# Mutating a minibinder against a Streptomyces S1 motif domain-containing protein

Target: MVNYEWDAVKQEFPFGAEVAGAVERVASFGIFISIEGVRRYGALADVAGMHKRDDDDSVLIWPEVGESITGVVVGHSEHNQQLKLHLT

Starting binder: PSEEERIKLLVYIIRRMAEFMDEDEARRIRKIAEEIEKKGDAEEMEEFFDVVVDRFLEYLARQ

Co-folded model of the target and the binder:
Amino acid sequence: MVNYEWDAVKQEFPFGAEVAGAVERVASFGIFISIEGVRRYGALADVAGMHKRDDDDSVLIWPEVGESITGVVVGHSEHNQQLKLHLT
Amino acid sequence: PSEEERIKLLVYIIRRMAEFMDEDEARRIRKIAEEIEKKGDAEEMEEFFDVVVDRFLEYLARQ
């Protein structure tokens, strides 16, 4: 079955596209992001895509719920219709 | 199935998928799954399962 809505999101946000959004929820493996202007589909930045501390890149900087973020698309997850982001 | 049963099933599957990944990634995945299991949060475990599925599919695509 063709999902035109998900296809449209992928076309708007291809690999390398910039995304603006807000932290919707924080989990132990990353952050879930609500995408500006997109209602039904969200994004995830896992620990590999999150900000690191300037003086120790083994230490992650965890945002708070509601914080505005920007990121770049590094993947499309087809099985759960989710964007994958690297935060910028 | 109950939340406990779903968590146990998901942990089992996550551990099986991790066996196909390199040791550093597998260790990280198992640690995260254990942390979520201790919380007993079935929804968070389901969300993590989706992340692991993505990594597993990437592994398959490279083969």

All structures and changes in binding here are computed predictions, not measurements.

## Design 1: glutamate 35 to arginine

Problem: Would mutating the binder's glutamate 35 to arginine be worthwhile?

Solution: Not especially; predicted binding barely changes. Either side chain, on helix 2, only grazes target Ser28, which may explain why reversing the charge matters little. Binder Asp54 gains a hydrogen bond to target Asn80, but the starting sequence remains the baseline.

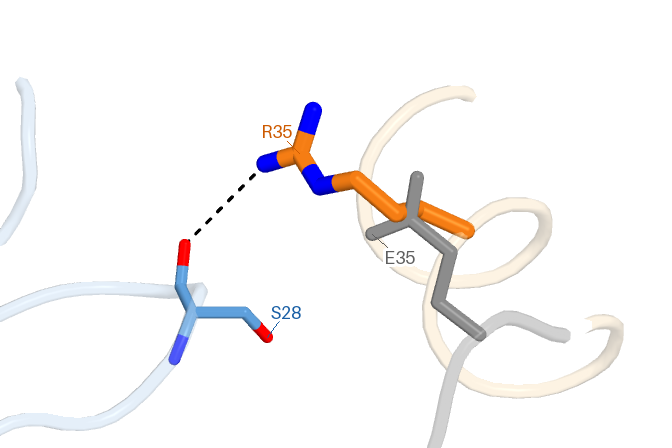
Glutamate 35 (gray) to arginine (orange), with target Ser28 (blue). Each close-up shows one of several predicted models, with close polar atoms joined by dashes; the text goes by what most predictions agree on, which may be fewer bonds.

## Design 2: arginine 28 to threonine

Problem: After arginine 28 to threonine, does the binder bind more or less avidly?

Solution: More avidly, the prediction suggests. Arginine makes no lasting contact from this helix 2 position, whereas the smaller threonine brushes target Val47. The benefit may be indirect: binder Lys39 and Asp54 gain hydrogen bonds to target Ser28 and Asn80 respectively, and binder Val51 meets target Leu44, although binder Glu47 leaves target Phe32. This becomes the baseline.

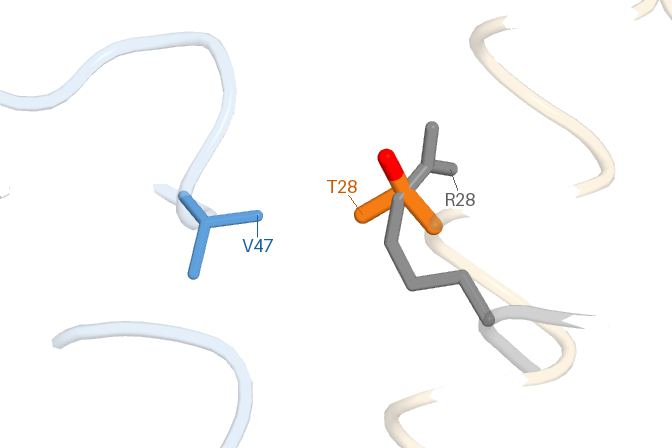
Arginine 28 to threonine, with target Val47.

## Design 3: glutamate 25 to methionine

Problem: Is glutamate 25 to methionine affinity-enhancing, affinity-reducing or affinity-neutral?

Solution: Affinity-enhancing, as modelled. The helix 2 glutamate has no steady partner, while methionine lightly touches target Ala48. A nonpolar side chain plausibly suits alanine's methyl group better than a charged one. Met25 is kept.

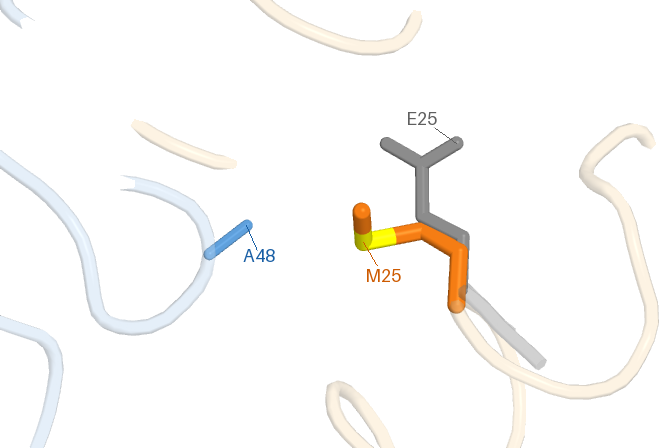
Glutamate 25 to methionine, with target Ala48.

## Design 4: arginine 55 to lysine

Problem: Plainly, does arginine 55 to lysine help or harm binding?

Solution: Neither, really, in the prediction. Both side chains form a salt bridge from helix 3 to target Asp46, so either positive group appears to serve. The baseline retains arginine.

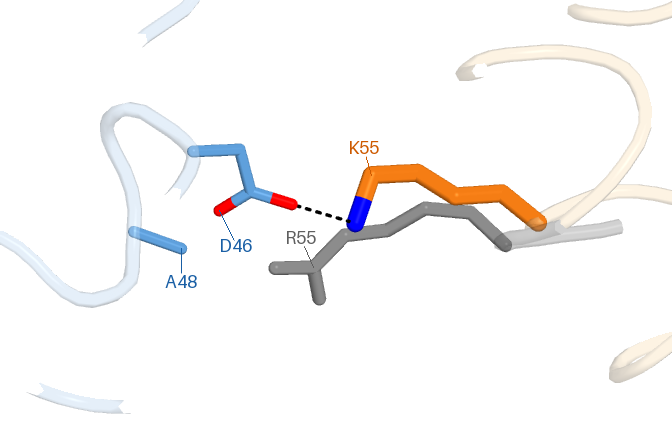
Arginine 55 to lysine, with target Asp46 and Ala48.

## Design 5: arginine 6 to glutamine, isoleucine 32 to threonine

Problem: Would arginine 6 to glutamine with isoleucine 32 to threonine compromise the binder's hold?

Solution: Yes, the predicted hold weakens. Position 6, on helix 1, has no steady target contact either way. On helix 2, Ile32 lies against target Ser28, Phe29 and Val47, while threonine retains only Phe29. Binder Thr28 settles against Val47, perhaps too little compensation for the lost packing, though the mutations' effects cannot be separated. The baseline stands.

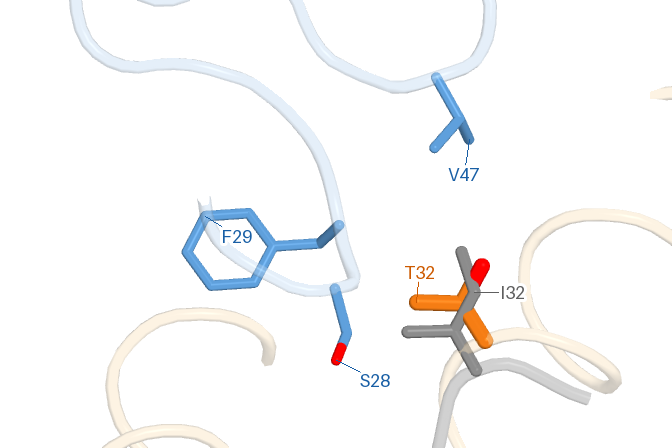
Isoleucine 32 to threonine, with target Ser28, Phe29 and Val47.

## Design 6: isoleucine 32 to threonine, phenylalanine 48 to tryptophan

Problem: Would isoleucine 32 to threonine with phenylalanine 48 to tryptophan be a step backward?

Solution: No, a predicted step forward. Thr32 again retains only target Phe29, which either aromatic residue at 48 contacts from helix 3. Binder Met25, Thr28 and Val51 gain packing with target Ala48, Val47 and Asp46 respectively, while binder Val53 and Asp54 lose theirs with target His79. The smaller threonine may make room for the larger ring, but neither mutation is tested alone. Both are kept.

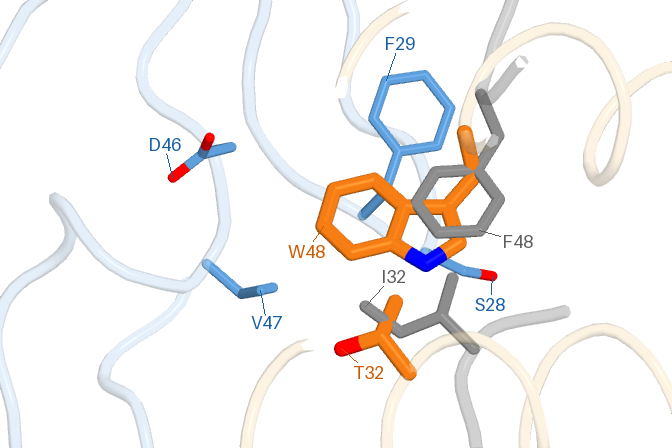
Isoleucine 32 to threonine and phenylalanine 48 to tryptophan, with target Ser28, Phe29, Asp46 and Val47.

## Design 7: glutamate 47 to phenylalanine

Problem: Would glutamate 47 to phenylalanine be worth keeping?

Solution: No, predicted binding declines sharply. Glu47, on helix 3, forms a salt bridge with target Arg25 and rests against target Phe29. The mutant cannot be placed reliably on the target, so its contacts are unknown, but losing the charge pair is a plausible cause. Glu47 stays.

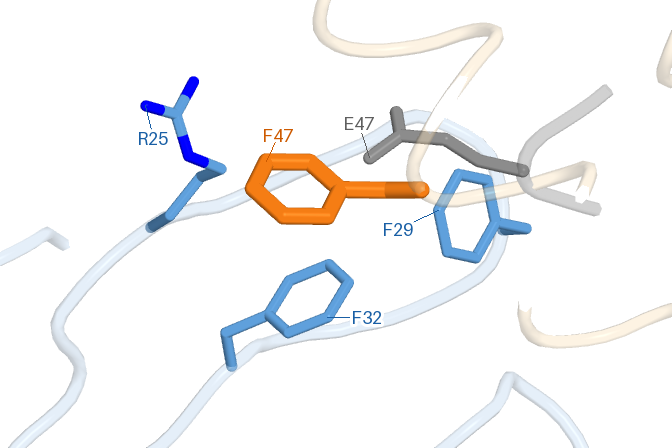
Glutamate 47 to phenylalanine, with target Arg25, Phe29 and Phe32.

## Design 8: glutamate 4 to alanine, aspartate 24 to arginine

Problem: After glutamate 4 to alanine and aspartate 24 to arginine, is binding more or less avid?

Solution: More avid, as computed. Neither position, on helices 1 and 2 respectively, steadily contacts the target before or after. Binder Thr32 gains packing with target Val47, and binder Arg55 replaces Met25 against target Ala48. These shifts do not clearly explain the gain or single out either mutation. Both join the baseline.

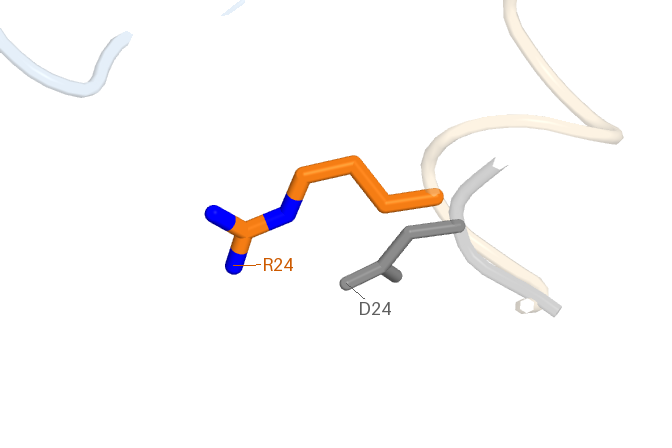
Aspartate 24 to arginine, with no target residue near enough to draw.

## Design 9: glutamate 46 to methionine

Problem: How would you categorise the effect of glutamate 46 to methionine on affinity?

Solution: Affinity-neutral, by prediction. Neither residue engages the target from this helix 3 position. A salt bridge appears between binder Arg24 and target Asp57 without evident benefit, and the baseline is unchanged.

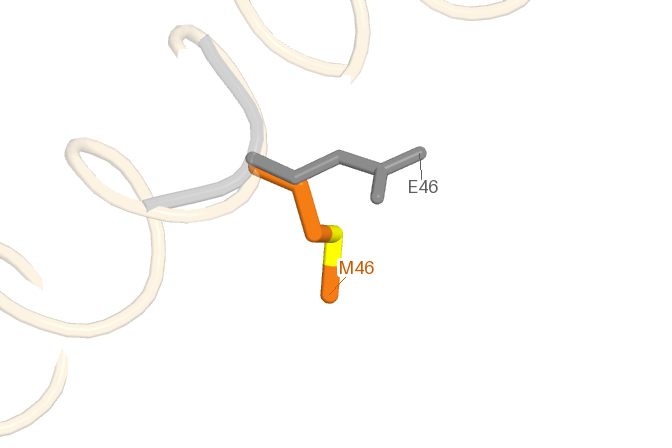
Glutamate 46 to methionine, with no target residue near enough to draw.

## Design 10: glutamate 35 to isoleucine

Problem: Does glutamate 35 to isoleucine help or harm?

Solution: It helps predicted binding. Glutamate has no steady contact in this baseline, and isoleucine just reaches target Ser28. Binder Met25, Ile36 and Glu44 gain packing with target Ala48, Phe29 and Ser28 respectively, while binder Thr32 and Trp48 leave target Val47 and binder Arg55 leaves Ala48. Since arginine also grazes Ser28 without benefit, isoleucine may act through this repacking. It is kept.

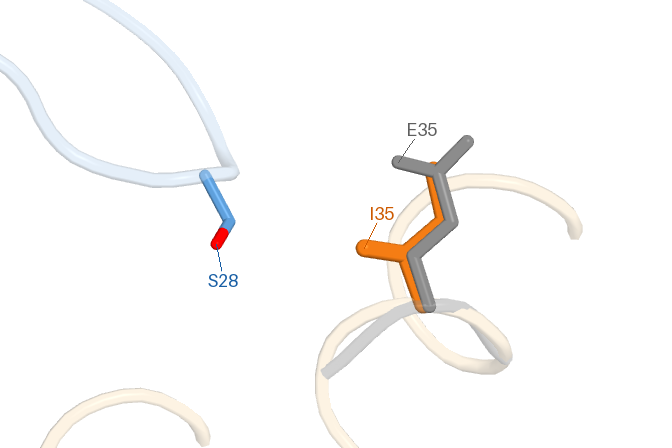
Glutamate 35 to isoleucine, with target Ser28.

## Design 11: threonine 32 to isoleucine, tryptophan 48 to phenylalanine

Problem: Would threonine 32 to isoleucine with tryptophan 48 to phenylalanine loosen the binder's hold?

Solution: Yes, the modelled hold weakens greatly. Ile32 regains target Ser28 and Val47, but Phe48 lacks tryptophan's contact with target Asp46. Binder Met25 and Thr28 also lose their packing on the target's Val47–Ala48 patch. Threonine and tryptophan together seem to seat helix 2 better, and both remain.

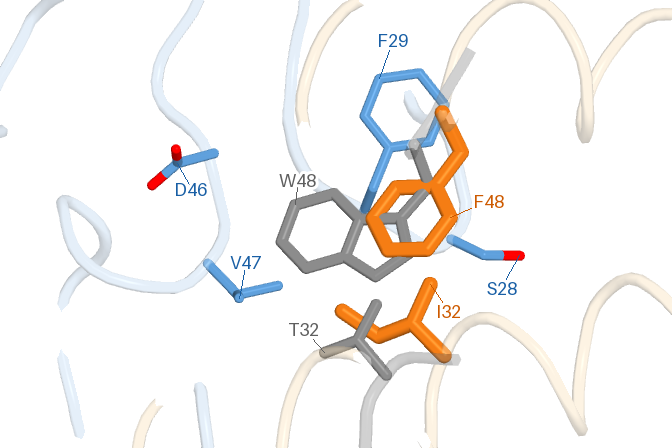
Threonine 32 to isoleucine and tryptophan 48 to phenylalanine, with target Ser28, Phe29, Asp46 and Val47.

## Design 12: aspartate 50 to leucine, arginine 55 to isoleucine

Problem: Would aspartate 50 to leucine with arginine 55 to isoleucine be a step backward?

Solution: Yes, predicted binding worsens greatly. On helix 3, Asp50 touches and hydrogen-bonds to target His79, whereas leucine finds no lasting partner. Ile55 only skims target Asp46 and Ala48, forfeiting arginine's salt bridge to Asp46. Either polar loss could be responsible, and neither mutation is kept.

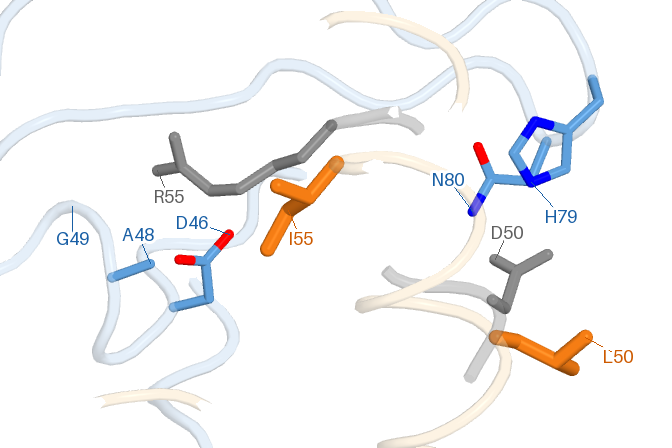
Aspartate 50 to leucine and arginine 55 to isoleucine, with target Asp46, Ala48, Gly49, His79 and Asn80.

## Design 13: glutamate 44 to aspartate

Problem: Would glutamate 44 to aspartate be worth adopting?

Solution: No, computed binding falls steeply. From helix 3, Glu44 hydrogen-bonds to both the backbone and side chain of target Ser28 and nestles against Ser28 and Phe29. Aspartate keeps only the Phe29 contact. It has the same charge but is one methylene shorter, so reach apparently matters. Glu44 stays.

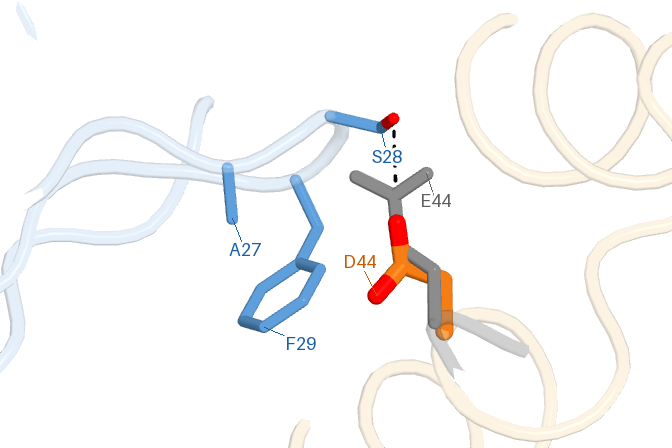
Glutamate 44 to aspartate, with target Ala27, Ser28 and Phe29.

## Design 14: arginine 55 to isoleucine

Problem: After arginine 55 to isoleucine alone, does the binder bind more or less avidly?

Solution: Far less avidly, the prediction indicates. The salt bridge to target Asp46 gives way to glancing contacts with Asp46 and Ala48. Binder Ile36 also leaves target Ser28 and Phe29, and binder Lys39 loses its hydrogen bond to Ser28. This mutation suffices for a large loss, leaving the importance of binder Asp50 unsettled. The baseline stands.

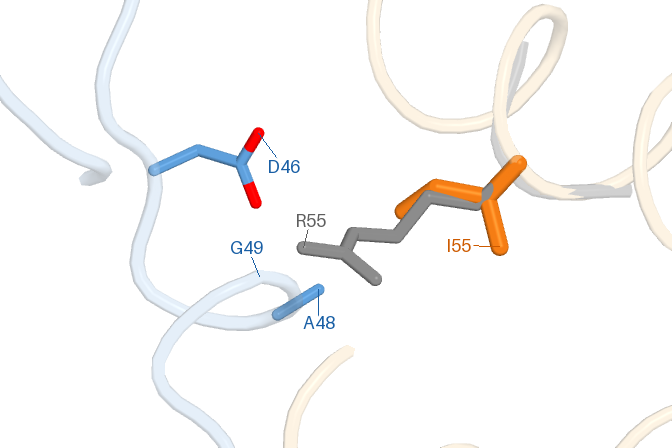
Arginine 55 to isoleucine, with target Asp46, Ala48 and Gly49.

## Design 15: arginine 55 to glutamate

Problem: Does arginine 55 to glutamate enhance affinity, reduce it or leave it alone?

Solution: It strongly reduces predicted affinity. Glutamate lies against target Ala48 and forms a salt bridge with target Lys52, but puts a negative charge beside target Asp46. Trading attraction for repulsion there probably outweighs the new contacts. Arg55 remains.

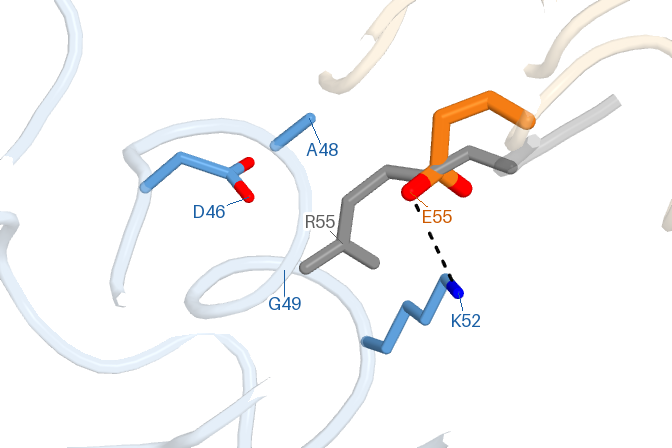
Arginine 55 to glutamate, with target Asp46, Ala48, Gly49 and Lys52.

## Design 16: arginine 24 to histidine

Problem: Plainly, does arginine 24 to histidine help or harm?

Solution: It harms predicted binding severely. Although unengaged when introduced, Arg24 in the current baseline reaches an acidic target loop, hydrogen-bonding to its Asp54 backbone and lying against its Asp56 in a salt bridge. Histidine, shorter and mostly neutral, makes no steady contact, which likely explains much of the loss. Binder Met25 and Thr28 also leave target Ala48, and binder Asp50 loses its hydrogen bond to target His79. Arg24 stays.

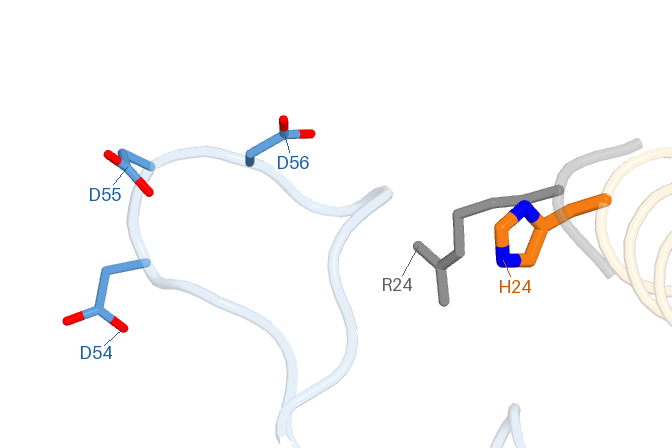
Arginine 24 to histidine, with target Asp54, Asp55 and Asp56.

## What this target wants from a binder

Design 10 is the best overall, with a confidently modelled interface and far better predicted binding than the start.

Final binder: PSEAERIKLLVYIIRRMAEFMDERMARTIRKTAEIIEKKGDAEEMEEWFDVVVDRFLEYLARQ

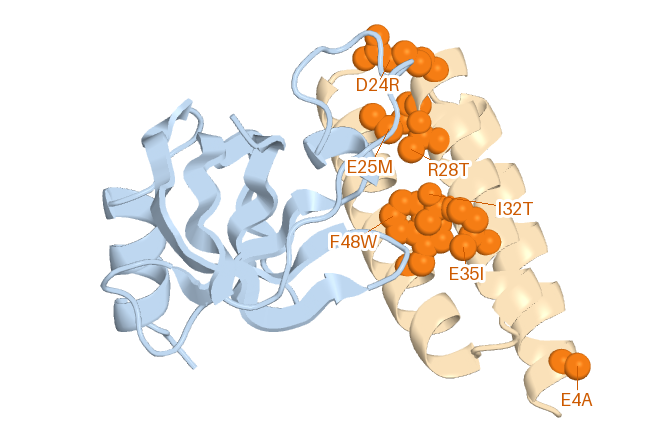
The final complex, with the target pale blue, the binder pale orange and side chains that differ from the start as orange spheres.

The predictions favor a packed center around target Phe29, supplied by binder Thr32, Ile36, Trp48 and Val51, with the small threonine and large tryptophan best treated as a pair. They also favor uncharged Met25 and Thr28 against the target's Val47–Ala48 patch, and isoleucine at binder position 35.

Around that center, they favor matched charge and sufficient reach. The binder fares best with arginine at 24 for target Asp56, glutamate at 44 for target Ser28, glutamate at 47 for target Arg25, and arginine or lysine at 55 for target Asp46. Binder Lys39 bonds to target Ser28, and binder Asp50 and Asp54 engage the target's Ser77, His79 and Lys84 region, though none of these is mutated alone.

The predictions argue against shortening binder Glu44, placing phenylalanine at 47 or histidine at 24, and making position 55 nonpolar or acidic.